Interviewer: How does a small protein grip a surface where charged side chains lie among aromatic and aliphatic ones? That is the problem posed by the ribonuclease P protein component from Bacteroidota.

The target sequence is: MERPLSAVPDQQFPKRERLTSKKKIEELFKKGSSVYLYPFRLQYLPGPPADDARPEVLFSVSKRYFKRAVDRNLIRRRLREAYRTSRAELLGGVPPAKLPACVAFVYTAKEPLAFDLLKKKLILVWQRMLLQEEPPKSSSK

The starting minibinder, our first parent sequence, is: QKLSDEEKVKKFVDRYLEKVPGMSKKEANMYGNAMISFFEYLADKGELDEFIAKVKENGPEEAVEELMEVTGMSEEEAREAVKGFDPELLEELQ

Designer: It has to match both shape and charge. All the structures here are computer models, and the outcomes are predictions drawn from them, not measurements.

Interviewer: The first candidate makes the binder substitutions Glu6→Arg/Met68→Lys, in helices 1 and 4. What do the old residues touch?

Designer: Nothing definite, since the starting binder has no reliable placement. Predicted affinity is higher, and this becomes the parent sequence. Yet Arg6 lies near target Arg128 and Lys68 near target Arg64, like charges that do not explain the gain.

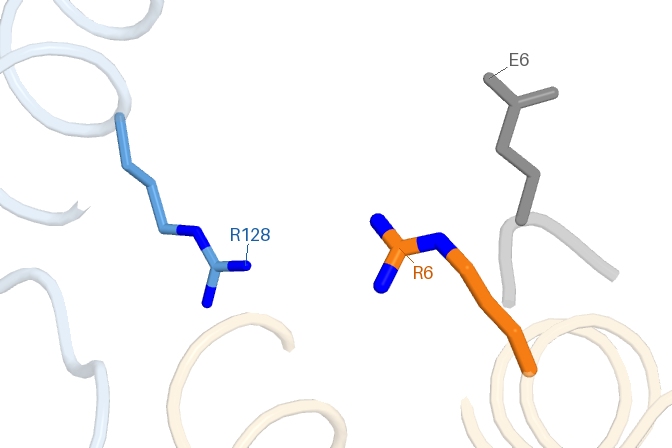
Glu6→Arg near target Arg128, the old binder laid onto the new pose, with the old side chain gray, the new one orange and target residues blue. Dashes in these pictures mark polar contacts in a single prediction; only those that persist from model to model count as bonds in the text.

Interviewer: What about Tyr41→Trp in helix 2, where the tyrosine rests against target Tyr38?

Designer: That is predicted to destabilize the complex severely. No clear binding mode remains, perhaps because the larger indole cannot fit where the phenol does.

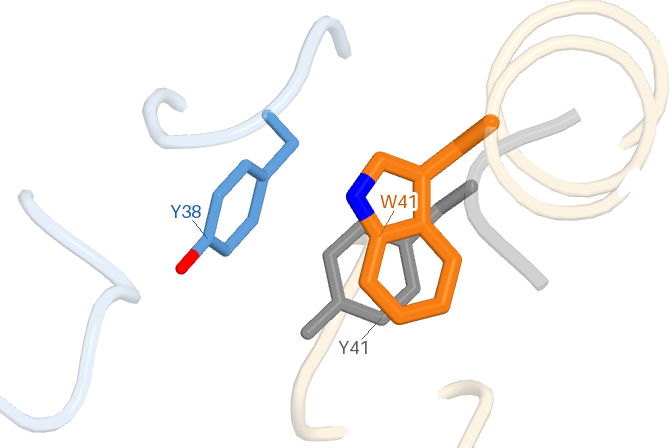
Tyr41→Trp with target Tyr38.

Interviewer: And Ile36→Phe/Ser37→Gly in the same helix?

Designer: Ile36 has no lasting contact, while Ser37 lies against target Tyr36. Predicted affinity falls, and the binder's placement becomes uncertain. Losing the serine contact may matter, but the two effects cannot be separated.

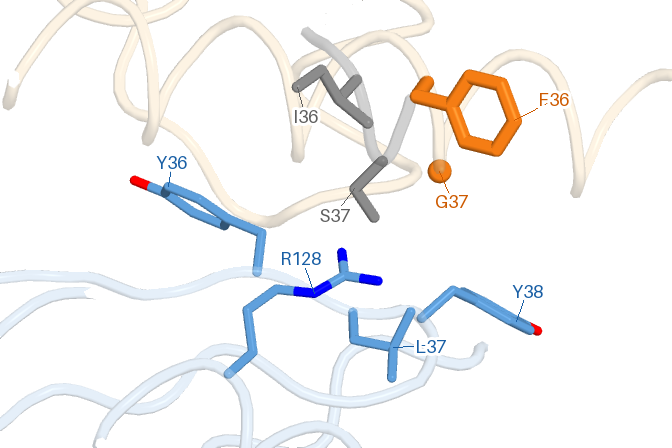
Ile36→Phe/Ser37→Gly with target Tyr36, Leu37, Tyr38 and Arg128.

Interviewer: Suppose that pair comes within Lys10→Gln/Ile36→Phe/Ser37→Gly/Asp44→Glu.

Designer: Neither Lys10 in helix 1 nor Asp44 in helix 2 holds a steady contact. Together the four are predicted to stabilize the complex, and all are carried forward. The binder shifts, setting Phe36 against target Arg128 and letting Glu44 form a salt bridge with target Lys121. Gly37 only grazes target Tyr36, and Gln10 stays uninvolved. Elsewhere, binder Asp5 pairs with target Arg128, and binder Arg6 meets target Pro136. Glutamate's extra reach plausibly helps, though no single substitution can claim the gain.

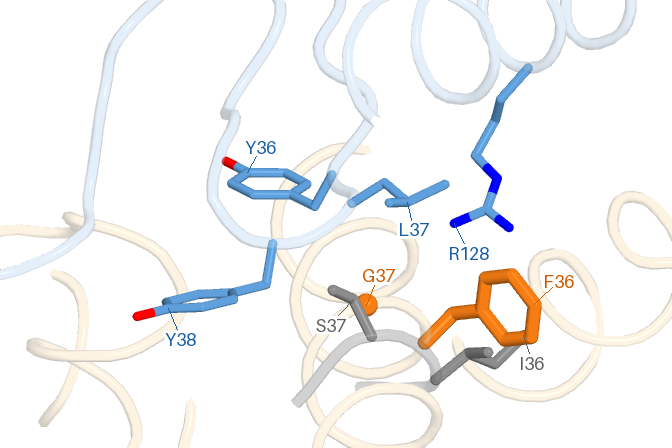
Ile36→Phe/Ser37→Gly with target Tyr36, Leu37, Tyr38 and Arg128.

Interviewer: What does the reversal Arg6→Glu do?

Designer: Arg6 contacts target Gln132 and Pro136 and hydrogen-bonds to the backbone of target Glu134. Predicted affinity drops steeply, leaving no dependable pose. Glutamate cannot donate that hydrogen bond, and it probably brings negative charge too near an acidic stretch.

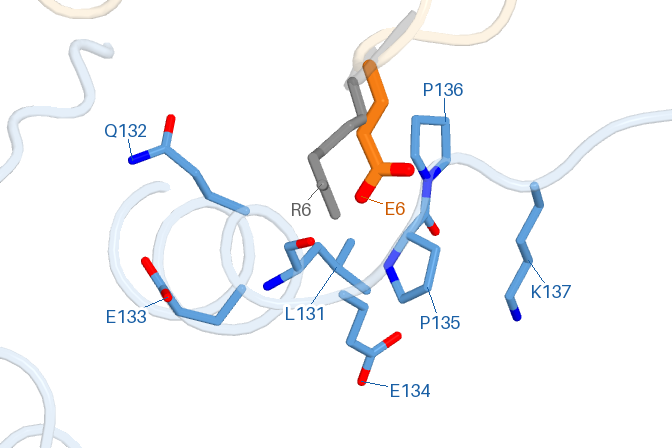
Arg6→Glu laid onto the parent's pose, with target Leu131 through Lys137.

Interviewer: And Gly72→Thr, at a loop residue that just brushes target Thr108?

Designer: It is predicted to destabilize the complex greatly, and the model no longer settles on a placement. A side chain branched so near the backbone may suit this loop poorly.

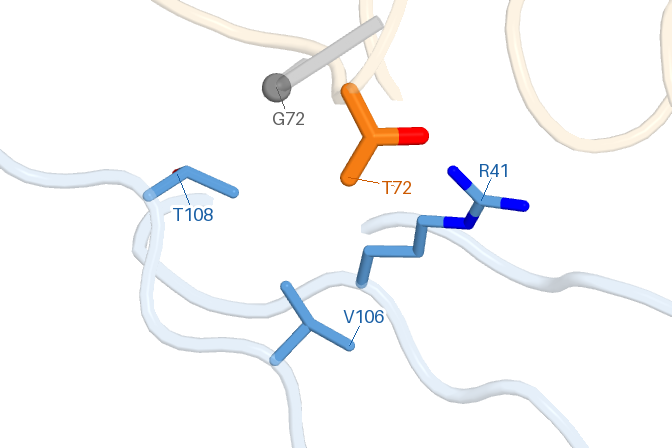
Gly72→Thr laid onto the parent's pose, with target Arg41, Val106 and Thr108.

Interviewer: How does Lys68→Met fare, given that the lysine sits near target Arg64?

Designer: Predicted affinity rises, so methionine returns to the parent sequence. It makes only light contact with that arginine, which suggests the benefit is relief from charge repulsion. Lys68 may simply have been a passenger in the first candidate.

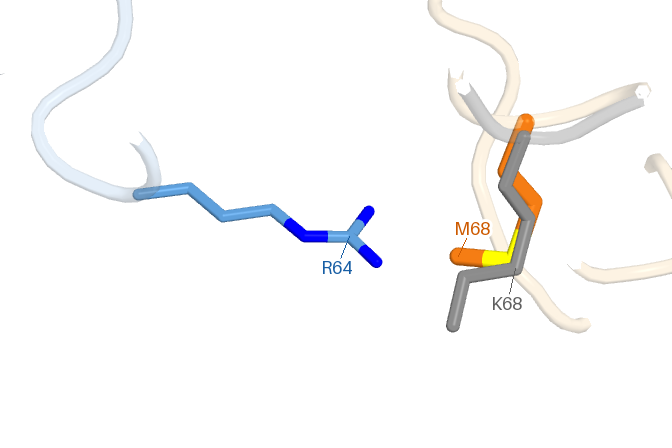
Lys68→Met with target Arg64.

Interviewer: What about Phe36→Leu, where the ring lies against target Arg128?

Designer: Predicted affinity is essentially unchanged, and the parent keeps phenylalanine. Leucine contacts the same arginine, and a salt bridge appears between binder Glu77 and target Arg41. Nonpolar bulk seems sufficient here, without an aromatic ring.

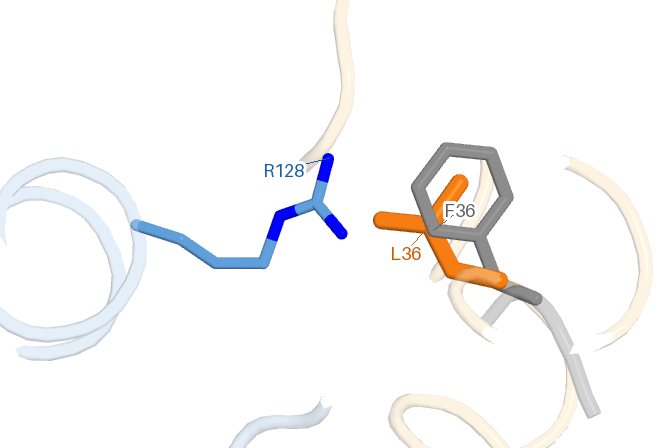
Phe36→Leu with target Arg128.

Interviewer: Consider Lys26→Trp/Glu44→Asp/Met68→Phe/Glu69→Lys.

Designer: Lys26 in helix 2 hydrogen-bonds to the backbone of target Lys31, and Met68 skims target Arg64. Glu44 and Glu69 form salt bridges with target Lys121 and Lys110, respectively. The set is predicted to destabilize the complex sharply, with no credible pose. Shortening one acid and reversing the other's charge could break both bridges, though either new aromatic might also contribute.

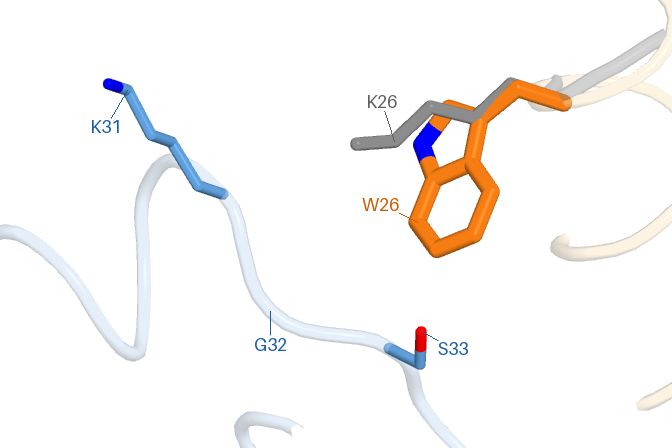
Lys26→Trp laid onto the parent's pose, with target Lys31, Gly32 and Ser33.

Interviewer: And Arg6→Lys/Met30→Leu?

Designer: Arg6 engages the target's Glu134 backbone and Pro136, while Met30 in helix 2 grazes target Tyr36. Predicted affinity is lower. Lys6 loses the hydrogen bond and only brushes target Leu131 and Gln132, and Leu30 lightly touches target Ser34 and Tyr36. Positive charge may not replace arginine's reach and hydrogen bonding, but the leucine could share the cost.

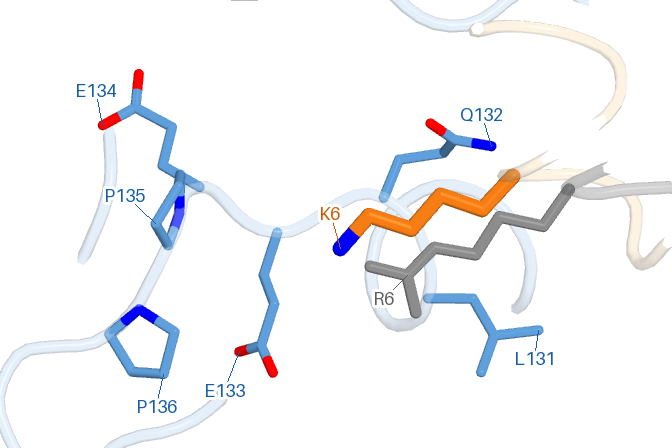
Arg6→Lys with target Leu131 through Pro136.

Interviewer: What follows from Gln10→Asp/Ala34→Asp/Met68→Ile/Glu69→Lys?

Designer: Gln10 has no regular partner, Ala34 in helix 2 nestles against target Tyr36, Met68 skims target Arg64, and Glu69 pairs with target Lys110. Predicted affinity is far lower, and the placement is unresolved. A carboxylate pressed against an aromatic ring and a lysine facing a lysine are both plausible causes.

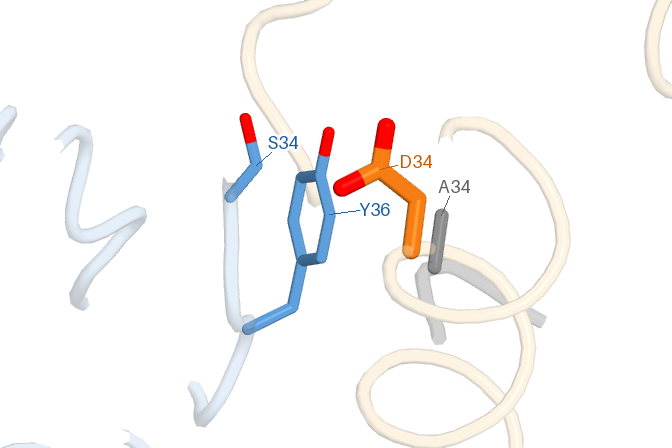
Ala34→Asp laid onto the parent's pose, with target Ser34 and Tyr36.

Interviewer: What if that contact with target Tyr36 is changed by Ala34→Trp alone?

Designer: This is predicted to destabilize the complex. Trp34 contacts target Ser34 and Arg41 and hydrogen-bonds to the serine. Binder Asn33 trades target Tyr36 for Val35, while the backbone of binder Val70 bonds to that tyrosine. Despite the new contacts, the bulk probably disturbs a close fit that alanine allows.

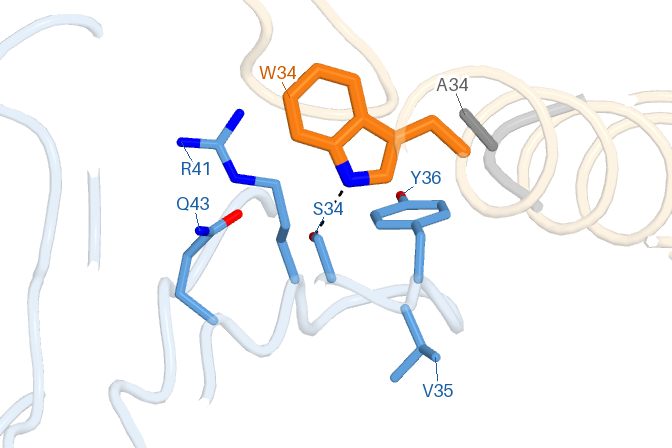
Ala34→Trp with target Ser34, Val35, Tyr36, Arg41 and Gln43.

Interviewer: How about Asn29→Ile/Glu40→Asp/Tyr41→Val/Glu44→Arg, all in helix 2?

Designer: Asn29 lacks a steady partner, but Glu40 bridges to target Arg128, Tyr41 meets target Tyr38, and Glu44 bridges to target Lys121. Predicted affinity plunges, and no convincing pose emerges. The likely reason is that a shorter acid, a missing ring and a reversed charge disrupt neighboring contacts at once.

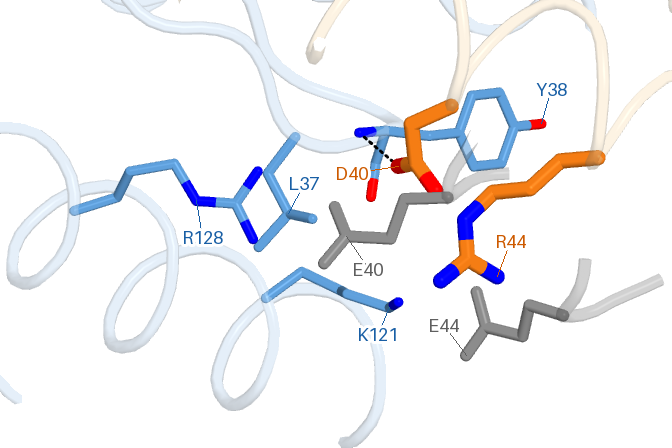
Glu40→Asp/Glu44→Arg with target Leu37, Tyr38, Lys121 and Arg128.

Interviewer: And Asn29→Leu/Thr71→Trp/Gly72→His?

Designer: Asn29 is still unengaged, Thr71 in helix 4 rests on target Tyr36, and Gly72 grazes target Arg41 and Thr108. The combination is predicted to stabilize the complex and becomes the parent sequence. Leu29 meets target Gln132, and Trp71 spreads across target Tyr36, Leu37 and Tyr38. His72 contacts target Arg64, Tyr65 and Thr108, hydrogen-bonding to the threonine's backbone. Binder Asn33 also reaches target Val35, and the binder's Glu69 backbone bonds to target Tyr65. Broader coverage probably helps, though the credit is shared. Since histidine fits, threonine's earlier trouble at position 72 seems more about shape than size.

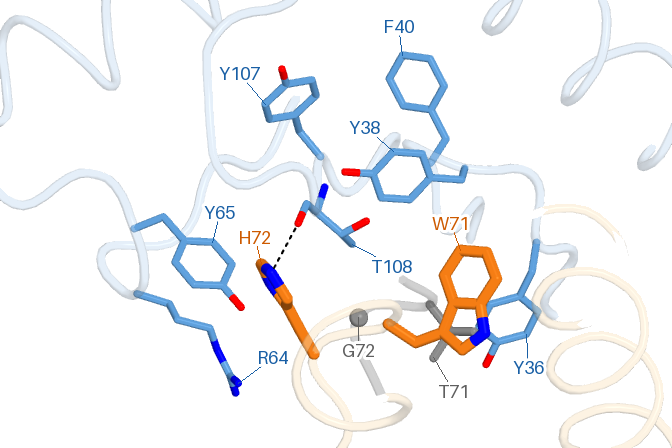
Thr71→Trp/Gly72→His with target Tyr36, Tyr38, Phe40, Arg64, Tyr65, Tyr107 and Thr108.

Interviewer: What happens with Asn33→Gln/Gly37→Ser/Trp71→Thr/Met73→Leu?

Designer: Asn33 touches target Val35 and Tyr36 and hydrogen-bonds to target Gln132. Gly37 grazes target Tyr36, Trp71 covers target Tyr36 through Tyr38, and the loop's Met73 skims target Arg64. Predicted affinity is much lower. Gln33 keeps the same partners, Ser37 meets target Tyr36 and bonds to the target's Tyr38 backbone, and Leu73 makes only glancing contacts. Thr71 merely brushes target Tyr36 and Thr108, making the lost indole the leading suspect.

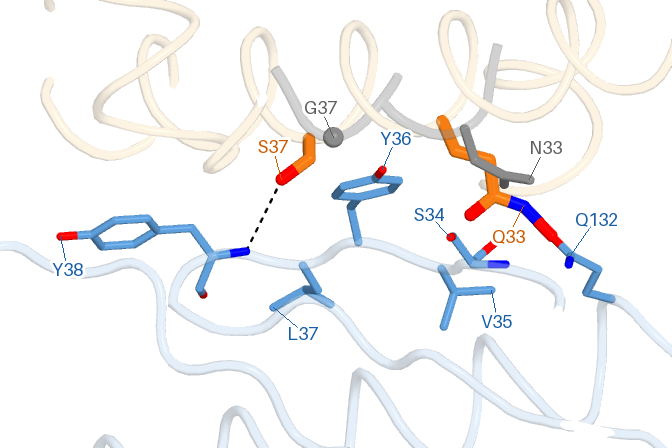
Asn33→Gln/Gly37→Ser with target Ser34 through Tyr38 and Gln132.

Interviewer: And Arg6→Glu/Trp71→Thr?

Designer: In this parent, Arg6 hydrogen-bonds to the backbone of target Leu131, Glu134 and Pro135 and leans on Pro136, while Trp71 spans target Tyr36 through Tyr38. The pair is predicted to destabilize the complex markedly. Glu6 only grazes target Leu131 and Gln132, Thr71 retains just target Tyr36, and binder His72 loses target Arg64. Arg6→Glu was costly by itself earlier, so the tryptophan's share remains uncertain.

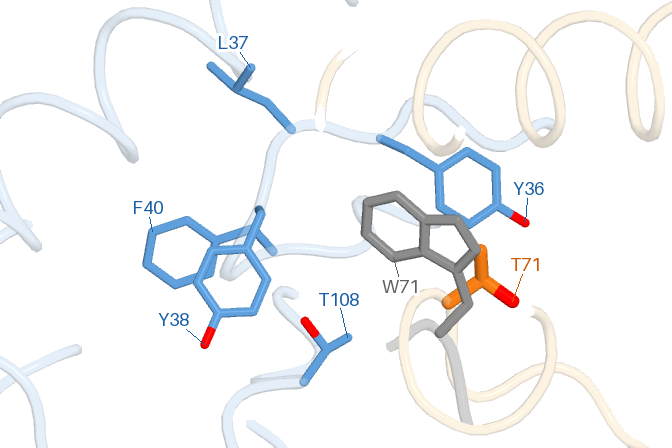
Trp71→Thr with target Tyr36, Leu37, Tyr38, Phe40 and Thr108.

Interviewer: Which design comes out best overall?

Designer: The parent that gained Asn29→Leu/Thr71→Trp/Gly72→His. It also carries Glu6→Arg/Lys10→Gln/Ile36→Phe/Ser37→Gly/Asp44→Glu. Its predicted affinity is far higher than the starting binder's, and its interface is modeled with confidence.

Its sequence is: QKLSDREKVQKFVDRYLEKVPGMSKKEALMYGNAMFGFFEYLAEKGELDEFIAKVKENGPEEAVEELMEVWHMSEEEAREAVKGFDPELLEELQ

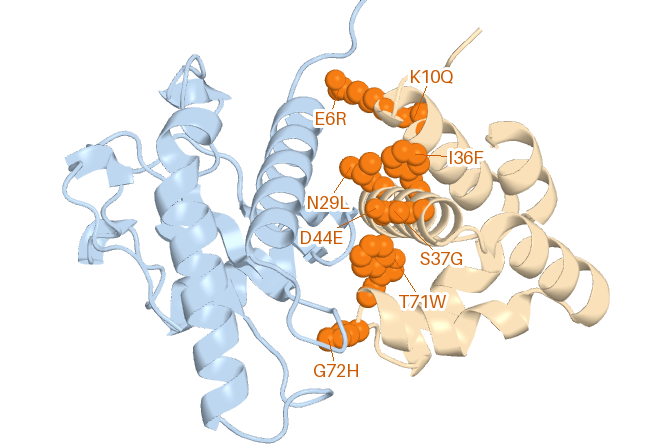
The whole final complex, target pale blue and binder pale orange, with side chains that differ from the start as orange spheres.

Interviewer: So what does this target want from a binder?

Designer: The predictions favor acids facing its basic residues: binder Asp5 and Glu40 at target Arg128, Glu44 at target Lys121, and Glu69 at target Lys110. They favor arginine at binder position 6, donating hydrogen bonds to the target backbone around Glu134, with binder Lys26 and Asn33 adding polar links.

Around target Tyr36 through Tyr38, they favor a small residue at binder position 34, tyrosine at 41 and probably tryptophan at 71. Phenylalanine or leucine serves at 36. Leu29 and His72 extend the binder's coverage, although their support comes only from a combined change.

They argue against glutamate at binder position 6, tryptophan at 34 or 41, lysine at 68 and threonine at 72. Less directly, they warn against shortening or reversing the acids that pair with this target's positive charges.